Target, a nucleotidyltransferase domain-containing protein from an uncultured Adlercreutzia species: MIDAITDAVPTDSIYIFGSYARREERPSSDVDIMVVTENDDERPIRYATTASTSISRLMYDAGLDYDLLARFRDDYQDRKTRRTTVDYAIANEGVKIYG

Starting design, a 67-residue minibinder: QPEPKGFDFSVDADKGTFIARMSPAAGYERIISFLSELDRILDEDPDISDEEFHRRAKEVRESILSQ

Predicted complex (target, then binder):
């Protein structure tokens, strides 16, 4: 997963987060993924699509549901200071798996 | 009531939280078709607004589900 994402998008960091990982009560796992990308002139929507494509075969073969978010580094740093955002939750309870 | 969408792409109106949501239960072909169509939309209109992309993504999702 990490290698697929970092090969496909300009990745600053990757986090696993969310209640799905904490509440794993079924045979299959739900995985919430935040991809914090380098700032550039591409669109975050492109990176979300590209990163999702890069892991789709792997996650399908593993039988894992996932949610993937992509955000520019500067936007993540700004939003993680606001209590109402998912970025705040990631900063407070997420697990950094890359970067 | 779960949201058994199988696949979706949404944008938060407050500065583009882009959520790609995928479930193996949807089937690999549907997941890849969805992602491929989103990629084609971006290729055809690189300046597409977040709101318009969100609307187009929902249209693509509905089209795939209706097949």
């Amino acid at each position: 997963m990490i290698d697929a994402i970092t090969d496909a998008v300009p990745t600053d960091s990757i986090y696993i987060f969310g209640s799905y990982a904490r509440r794993e009560e079924r045979p299959s796992s739900d995985v919430d993924i935040m991809v914090v990308t380098e700032n550039d002139d591409e669109r975050p929507i492109r990176y979300a699509t590209t990163a999702s494509t890069s892991i789709s075969r792997l996650m399908y073969d593993a039988g894992l549901d996932y949610d993937l978010l992509a955000r520019f580094r500067d936007d993540y740093q700004d939003r993680k200071t606001r209590r109402t955002t998912v970025d705040y939750a990631i900063a407070n309870e997420g697990v950094k798996i890359y970067g | 009531q779960p949201e058994p969408k199988g696949f979706d792409f949404s944008v938060d109106a407050d500065k583009g939280t882009f959520i790609a949501r995928m479930s193996p239960a949807a089937g690999y072909e549907r997941i890849i078709s969805f992602l491929s169509e989103l990629d084609r939309i971006l290729d055809e209109d690189p300046d597409i607004s977040d709101e318009e992309f969100h609307r187009r993504a929902k249209e693509v999702r509905e089209s795939i589900l209706s097949q």

The target site combines a helical face, running from I45 to Y60, with a strand that includes Y66 to L69. The binder's second strand pairs with that strand through backbone hydrogen bonds, while its first helix lies against the helical face. Acidic binder residues form salt bridges with target R43 and R46.

All structures and effects described here are predicted by a model, and none has been checked by experiment. Each candidate mutates the binder and is compared with the parent sequence, the best design so far.

Binder I32, in the first helix, only grazes target S56. What does I32Q do?

Result: Predicted affinity is essentially unchanged, and the parent sequence stays. Glutamine makes no steady contact, suggesting that the original touch contributes little.

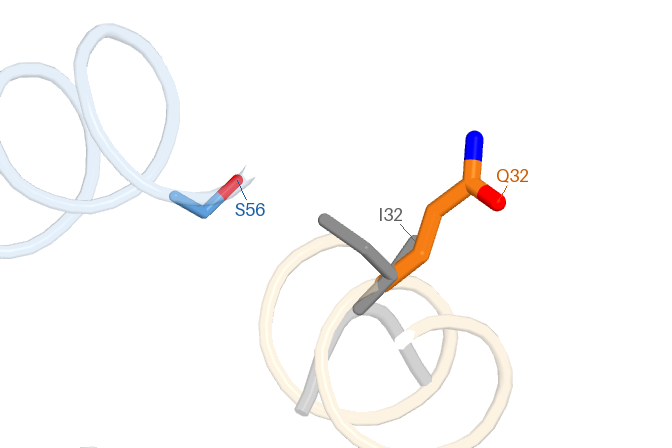
I32Q beside target S56, with the old side chain gray, the new one orange and target residues blue. These views use one predicted model apiece and draw its polar contacts as dashes; the text follows the consensus of the predictions, so the two can differ.

Binder D47 sits in a loop, brushing target R43. Does removing its charge with D47V matter?

Result: The mutation is predicted to be harmless but offers no gain, so it is set aside. Valine brushes R43 just as lightly. The aspartate has no salt bridge to lose, which may explain the tolerance.

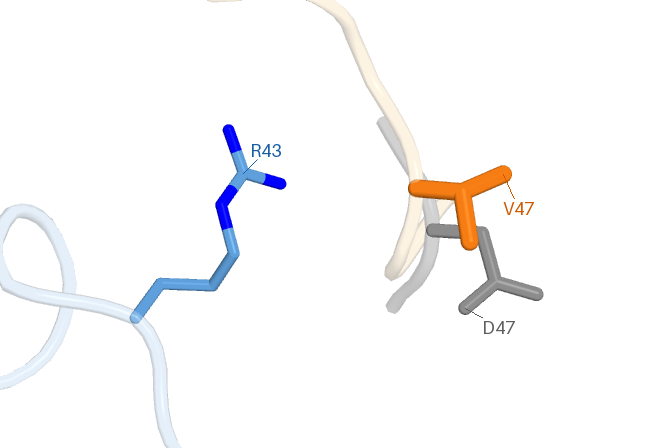
D47V next to target R43.

Binder D12, on the first strand, has no steady target contact. What follows from D12N?

Result: The modelled interaction is about as strong, and the parent sequence is retained. Asparagine also stays clear of the target. A hydrogen bond from binder T17 to target R79 disappears without evident cost.

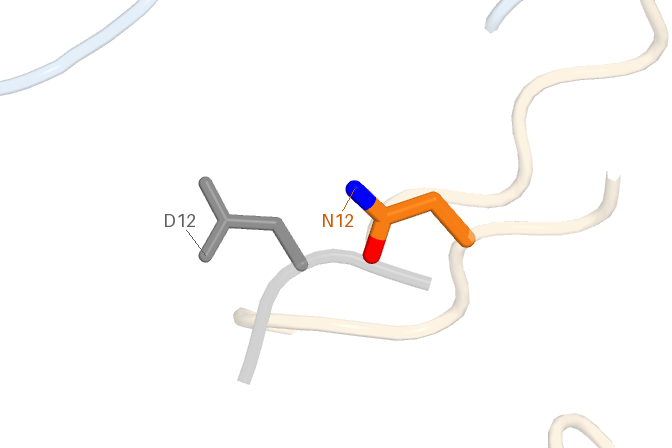
D12N, with the old binder laid onto the new pose and no target residue near enough to draw.

Binder A20, on the second strand, shares backbone hydrogen bonding with target L68. How does the larger side chain of A20I fare?

Result: Predicted affinity rises, and this becomes the parent sequence. Isoleucine keeps the backbone pairing and reaches A48, T49 and S52 on the target helix. It probably fills space that alanine leaves empty, and its branched shape suits a strand. The gain comes even though binder F9 loses contact with target I45 and A48, and binder G16 loses its backbone hydrogen bond to target R71.

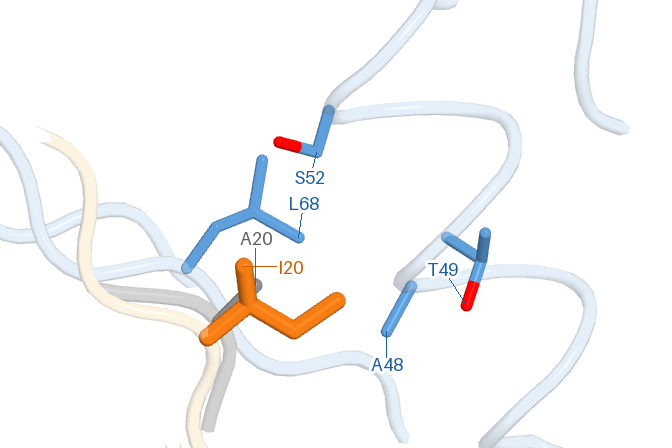
A20I among target A48, T49, S52 and L68.

In the binder's first helix, Y28 rests against target S56, R57 and Y60, and L35 against target S52 and T53. What happens with Y28V/L35Y?

Result: Predicted affinity falls sharply, and the pair is discarded. The model cannot place the binder with confidence, so no new contacts can be read. Tyrosine may crowd the space that leucine occupies, or valine may cover too little surface and fit the helix poorly; the two effects cannot be separated.

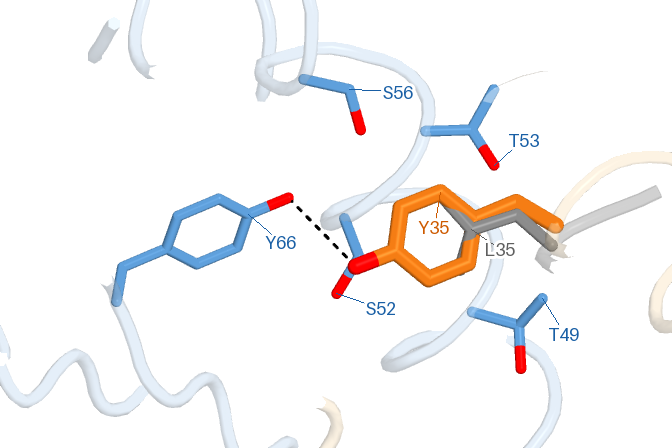
L35Y with target T49, S52, T53, S56 and Y66.

Binder P24, in the loop after the second strand, nestles against target Y60, G63, L64 and D65. What is the effect of P24M?

Result: The predicted effect is neutral, so proline remains. Methionine contacts target M59, Y60 and Y66, and its backbone hydrogen-bonds to target D65, while binder D14 loses a salt bridge with target R79. One set of contacts seems to substitute for another.

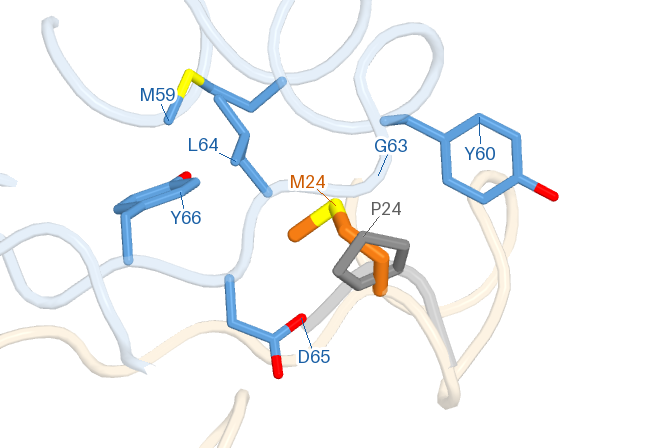
P24M near target M59, Y60, G63, L64, D65 and Y66.

Binder I20 lies against target A48, T49 and S52, while binder I31, in the first helix, just reaches target S56 and Y60. How does I20H/I31W compare?

Result: The pair is expected to hurt and is dropped. Histidine keeps the existing contacts and adds hydrogen bonds to target T49 and the A48 backbone. Tryptophan leans on target Y66 and hydrogen-bonds to it and to S56. The D14 salt bridge to target R79 is lost. Burying polar rings may cost more than the new bonds repay, though neither mutation is isolated.

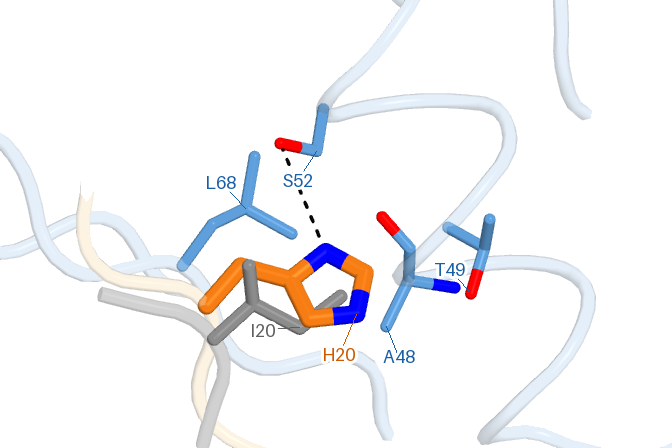
I20H among target A48, T49, S52 and L68.

Binder K15, in the turn between the strands, skims target R79. Binder M22, on the second strand, meets target Y66 through both backbone pairing and its side chain. What does K15S/M22I bring?

Result: The modelled interaction gets stronger, and both mutations enter the parent sequence. Serine only skims target R71 and R79, and isoleucine keeps methionine's contacts, so the contacts do not explain the gain. Removing a positive charge near arginines could help, as could stiffening the strand with a branched residue.

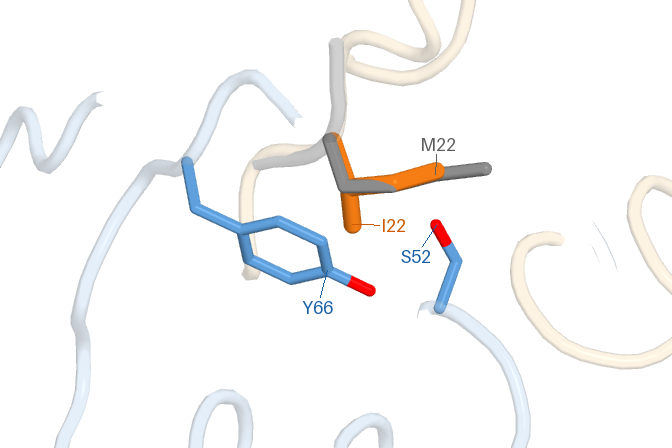
M22I beside target S52 and Y66.

Binder I19, on the second strand, lies against target D67. Does the more polar I19T make a difference?

Result: Predicted affinity holds about level, and isoleucine stays. Threonine keeps the D67 contact, plausibly because it has a similar branched shape. The salt bridge from binder D14 to target R79 again vanishes with no apparent penalty.

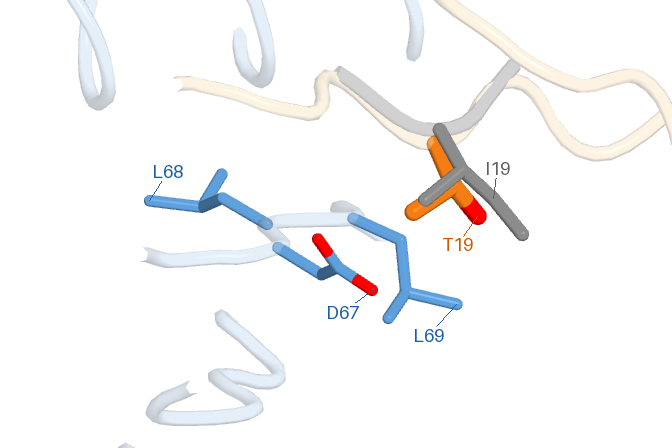
I19T alongside target D67, L68 and L69.

Next door on that strand, binder F18 presses against target I45. What if it changes together with I19, the partner of target D67, in F18P/I19T?

Result: The predicted effect is negative, and the parent sequence stands. Proline still touches I45, and threonine contacts target D67 and L69. Since I19T alone is neutral, F18P is the likely cause. Proline lacks a backbone NH and fits strands poorly, and it offers much less hydrophobic surface than phenylalanine.

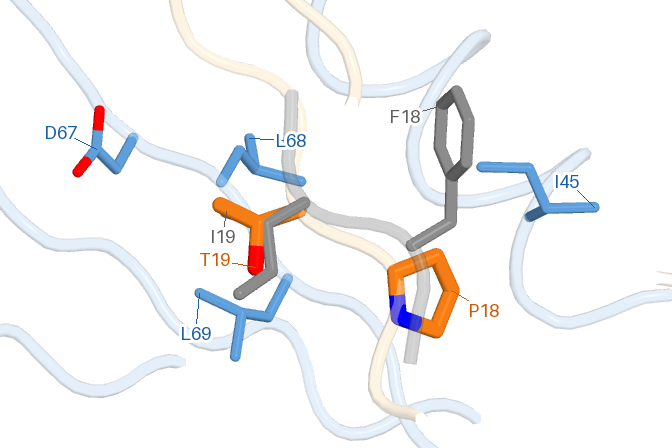
F18P/I19T with target I45, D67, L68 and L69.

Binder Y28 spreads across target S56, R57 and Y60. What does Y28K do to the design?

Result: Little changes in the modelled interaction, so tyrosine is kept. Lysine retains only the Y60 contact, perhaps laying its long chain along the ring. An aromatic residue appears unnecessary here. That casts some suspicion on L35Y in the earlier pair, although valine need not behave like lysine.

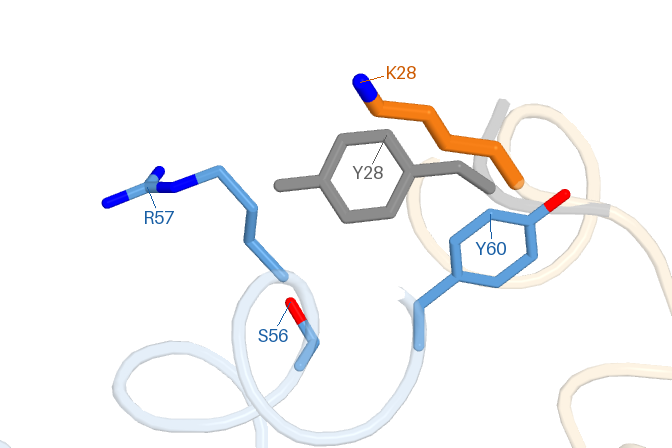
Y28K facing target S56, R57 and Y60.

Binder F9, on the first strand, now has no steady target contact, and binder D14, in the turn, forms a salt bridge with target R79. How does F9L/D14A turn out?

Result: The pair is predicted to be helpful and is carried forward into the parent sequence. Leucine lightly touches target I45, and alanine gives up the salt bridge and grazes target T84. Binder I20 now reaches I45 as well. The smaller residue at position 9 may let the strands settle closer, but neither mutation can be credited alone.

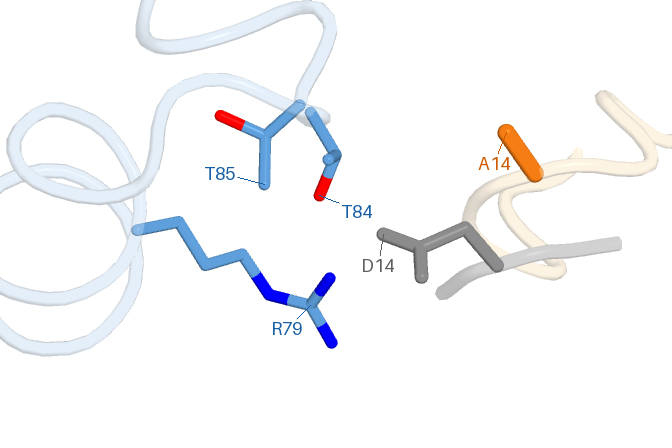
D14A near target R79, T84 and T85.

In this parent sequence, binder F18 still contacts target I45, and binder I19 contacts target D67 and L69. What does F18P/I19T do in the new setting?

Result: Predicted affinity falls, and the pair is again left out. Proline makes only glancing contact with I45 and L69, and threonine keeps D67 alone. The repeated loss supports the inference that proline is a poor substitute in this strand.

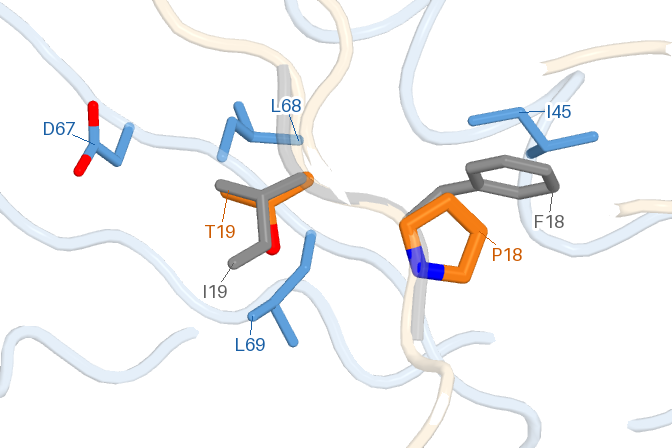
F18P/I19T on the updated parent, with target I45, D67, L68 and L69.

Binder I20 now touches target I45, A48, T49 and S52, with its backbone paired to target L68. What comes of I20W?

Result: The modelled interaction gets weaker, so isoleucine remains. Tryptophan preserves the pairing and hydrogen-bonds to T49, but loses S52. With alanine apparently too small and histidine part of a less favorable pair, this space seems best suited to a medium-sized aliphatic side chain.

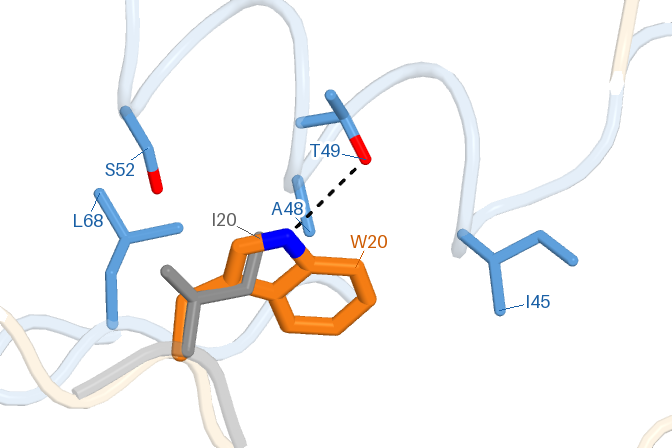
I20W among target I45, A48, T49, S52 and L68.

Binder I22 pairs with and rests on target Y66, and the backbone of binder P46, in a loop, hydrogen-bonds to target R43. What is the outcome of I22Y/P46Y?

Result: These mutations are expected to hurt and are not adopted. Y22 adds contact with target Y60, while Y46 lies against target R43 and hydrogen-bonds to target E42 and the D41 backbone. The binder's first helix gains contacts too, but I20 loses target I45. The bulky rings may shift the binder from its better fit, or the loop may miss proline's rigidity.

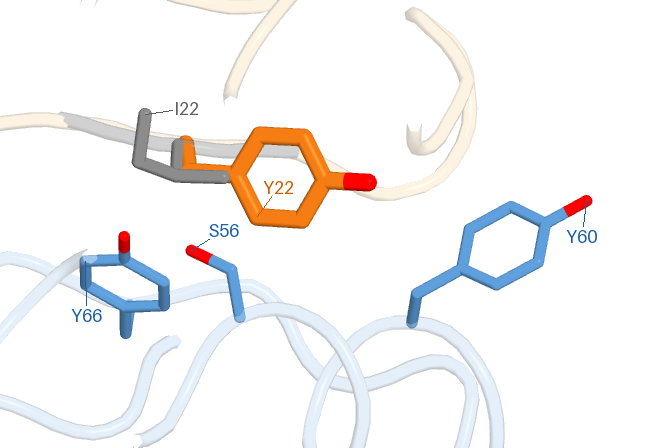
I22Y beside target S56, Y60 and Y66.

On the second strand, binder F18 contacts target I45, and binder R21 lies against target D67 and forms a salt bridge with it. How does F18V/R21H perform?

Result: The predicted effect is negative, leaving the parent sequence in place. Valine still touches I45, histidine replaces the salt bridge with a hydrogen bond, and binder I19 loses contact with D67. Either the lost charge pairing or the smaller hydrophobic side chain could be responsible. Valine suits strands, so size may matter at position 18 as well as backbone shape.

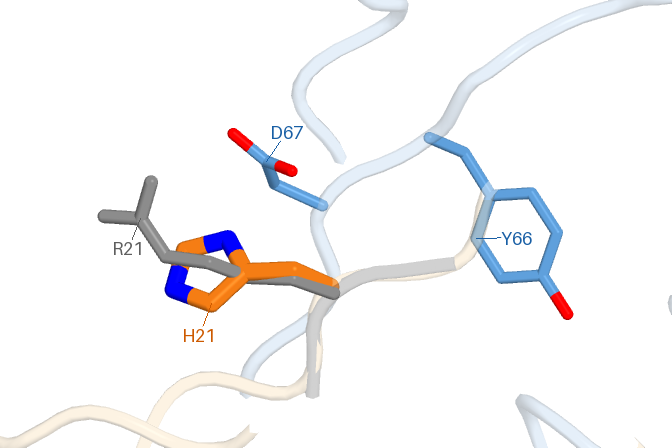
R21H next to target Y66 and D67.

In the first helix, binder I32 brushes target T53 and S56, and binder L38 brushes target T49. What does I32W/L38N change?

Result: Predicted affinity falls, and neither mutation is kept. Tryptophan settles against T53, asparagine has no steady target contact, and binder D39 loses a backbone hydrogen bond to target R46. Asparagine is a weak helix former and may disturb the binder's own core, although tryptophan's bulk could also contribute.

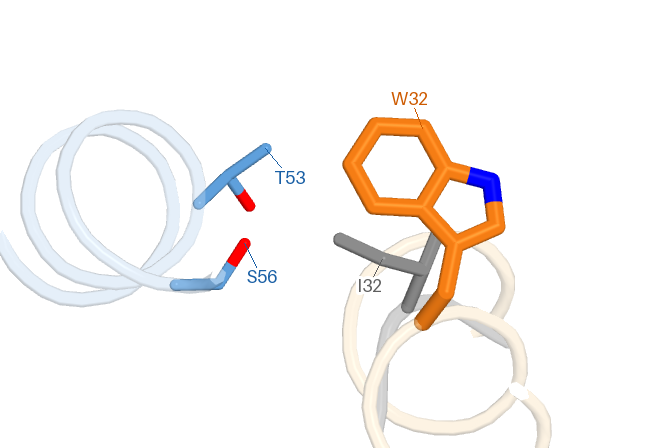
I32W facing target T53 and S56.

Binder P24 fits against target Y60 and the G63 to D65 loop, while binder L38 has only its light touch on target T49. What happens with P24A/L38K?

Result: The combination is predicted to be harmful and is set aside. Alanine keeps Y60 and G63 and makes a backbone hydrogen bond to D65, but loses L64. Lysine makes fuller contact with T49. Methionine is tolerated at position 24, so proline itself seems dispensable; alanine may be too small, or position 38 may need a hydrophobic residue.

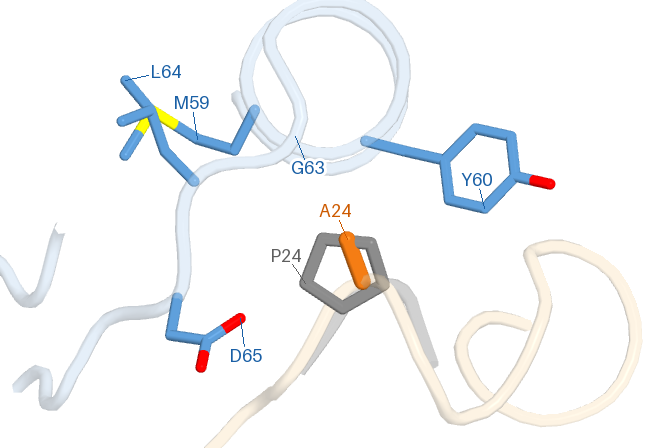
P24A near target M59, Y60, G63, L64 and D65.

Binder I22 sits against target Y66, and binder I48, in a loop, hydrogen-bonds to target R43 through its backbone. What is the effect of I22N/I48H?

Result: The modelled interaction gets weaker, and the parent sequence is unchanged. Both backbone interactions survive, and asparagine adds a hydrogen bond to Y66, so lost contacts do not explain the decline. Replacing hydrophobic side chains with polar ones may make burial costlier or loosen the binder's fold.

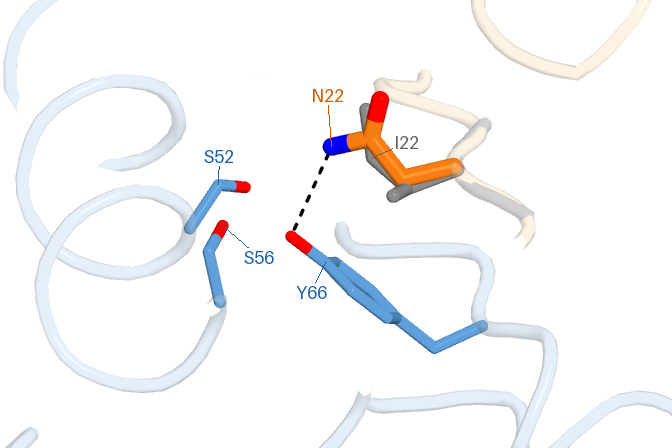
I22N beside target S52, S56 and Y66.

The best design overall carries F9L/D14A/K15S/A20I/M22I. Its predicted affinity is far higher than that of the starting design, and its interface is modelled with confidence.

Final sequence: QPEPKGFDLSVDAASGTFIIRISPAAGYERIISFLSELDRILDEDPDISDEEFHRRAKEVRESILSQ

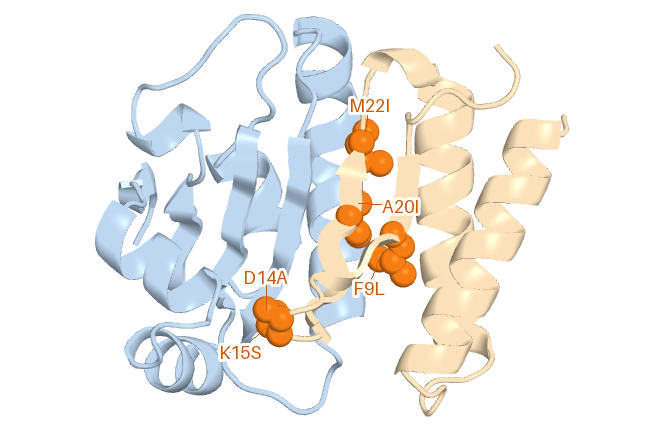
The final complex, with the target pale blue, the binder pale orange and side chains that differ from the start shown as orange spheres.

For this target, the predictions favor a binder strand that pairs with target Y66 and L68 and turns hydrophobic side chains toward the neighboring helix. The clearest preference is for isoleucine at binder position 20, against target I45, A48, T49 and S52. The best design also has F18 on target I45, I22 on target Y66 and R21 paired with target D67, though the evidence for these comes from combined mutations.

On the helical side, the predictions favor keeping binder L35 against target S52 and T53, with L38 nearby, again on evidence from pairs. Binder L42 and F53 cover target I45, D39 and D43 pair with target R46, and D50 pairs with target R43; these contacts persist but are never varied. Binder positions 12, 19, 24, 28, 32 and 47 each tolerate a substitution, and the salt bridge to target R79 appears dispensable.

The predictions argue against proline at position 18, bulky rings at 20 and, less certainly, tyrosine at 35 or polar residues at 22 and 38. Additional hydrogen bonds repeatedly accompany weaker predicted binding, so a well-fitted hydrophobic side chain is the more promising choice along the paired strand.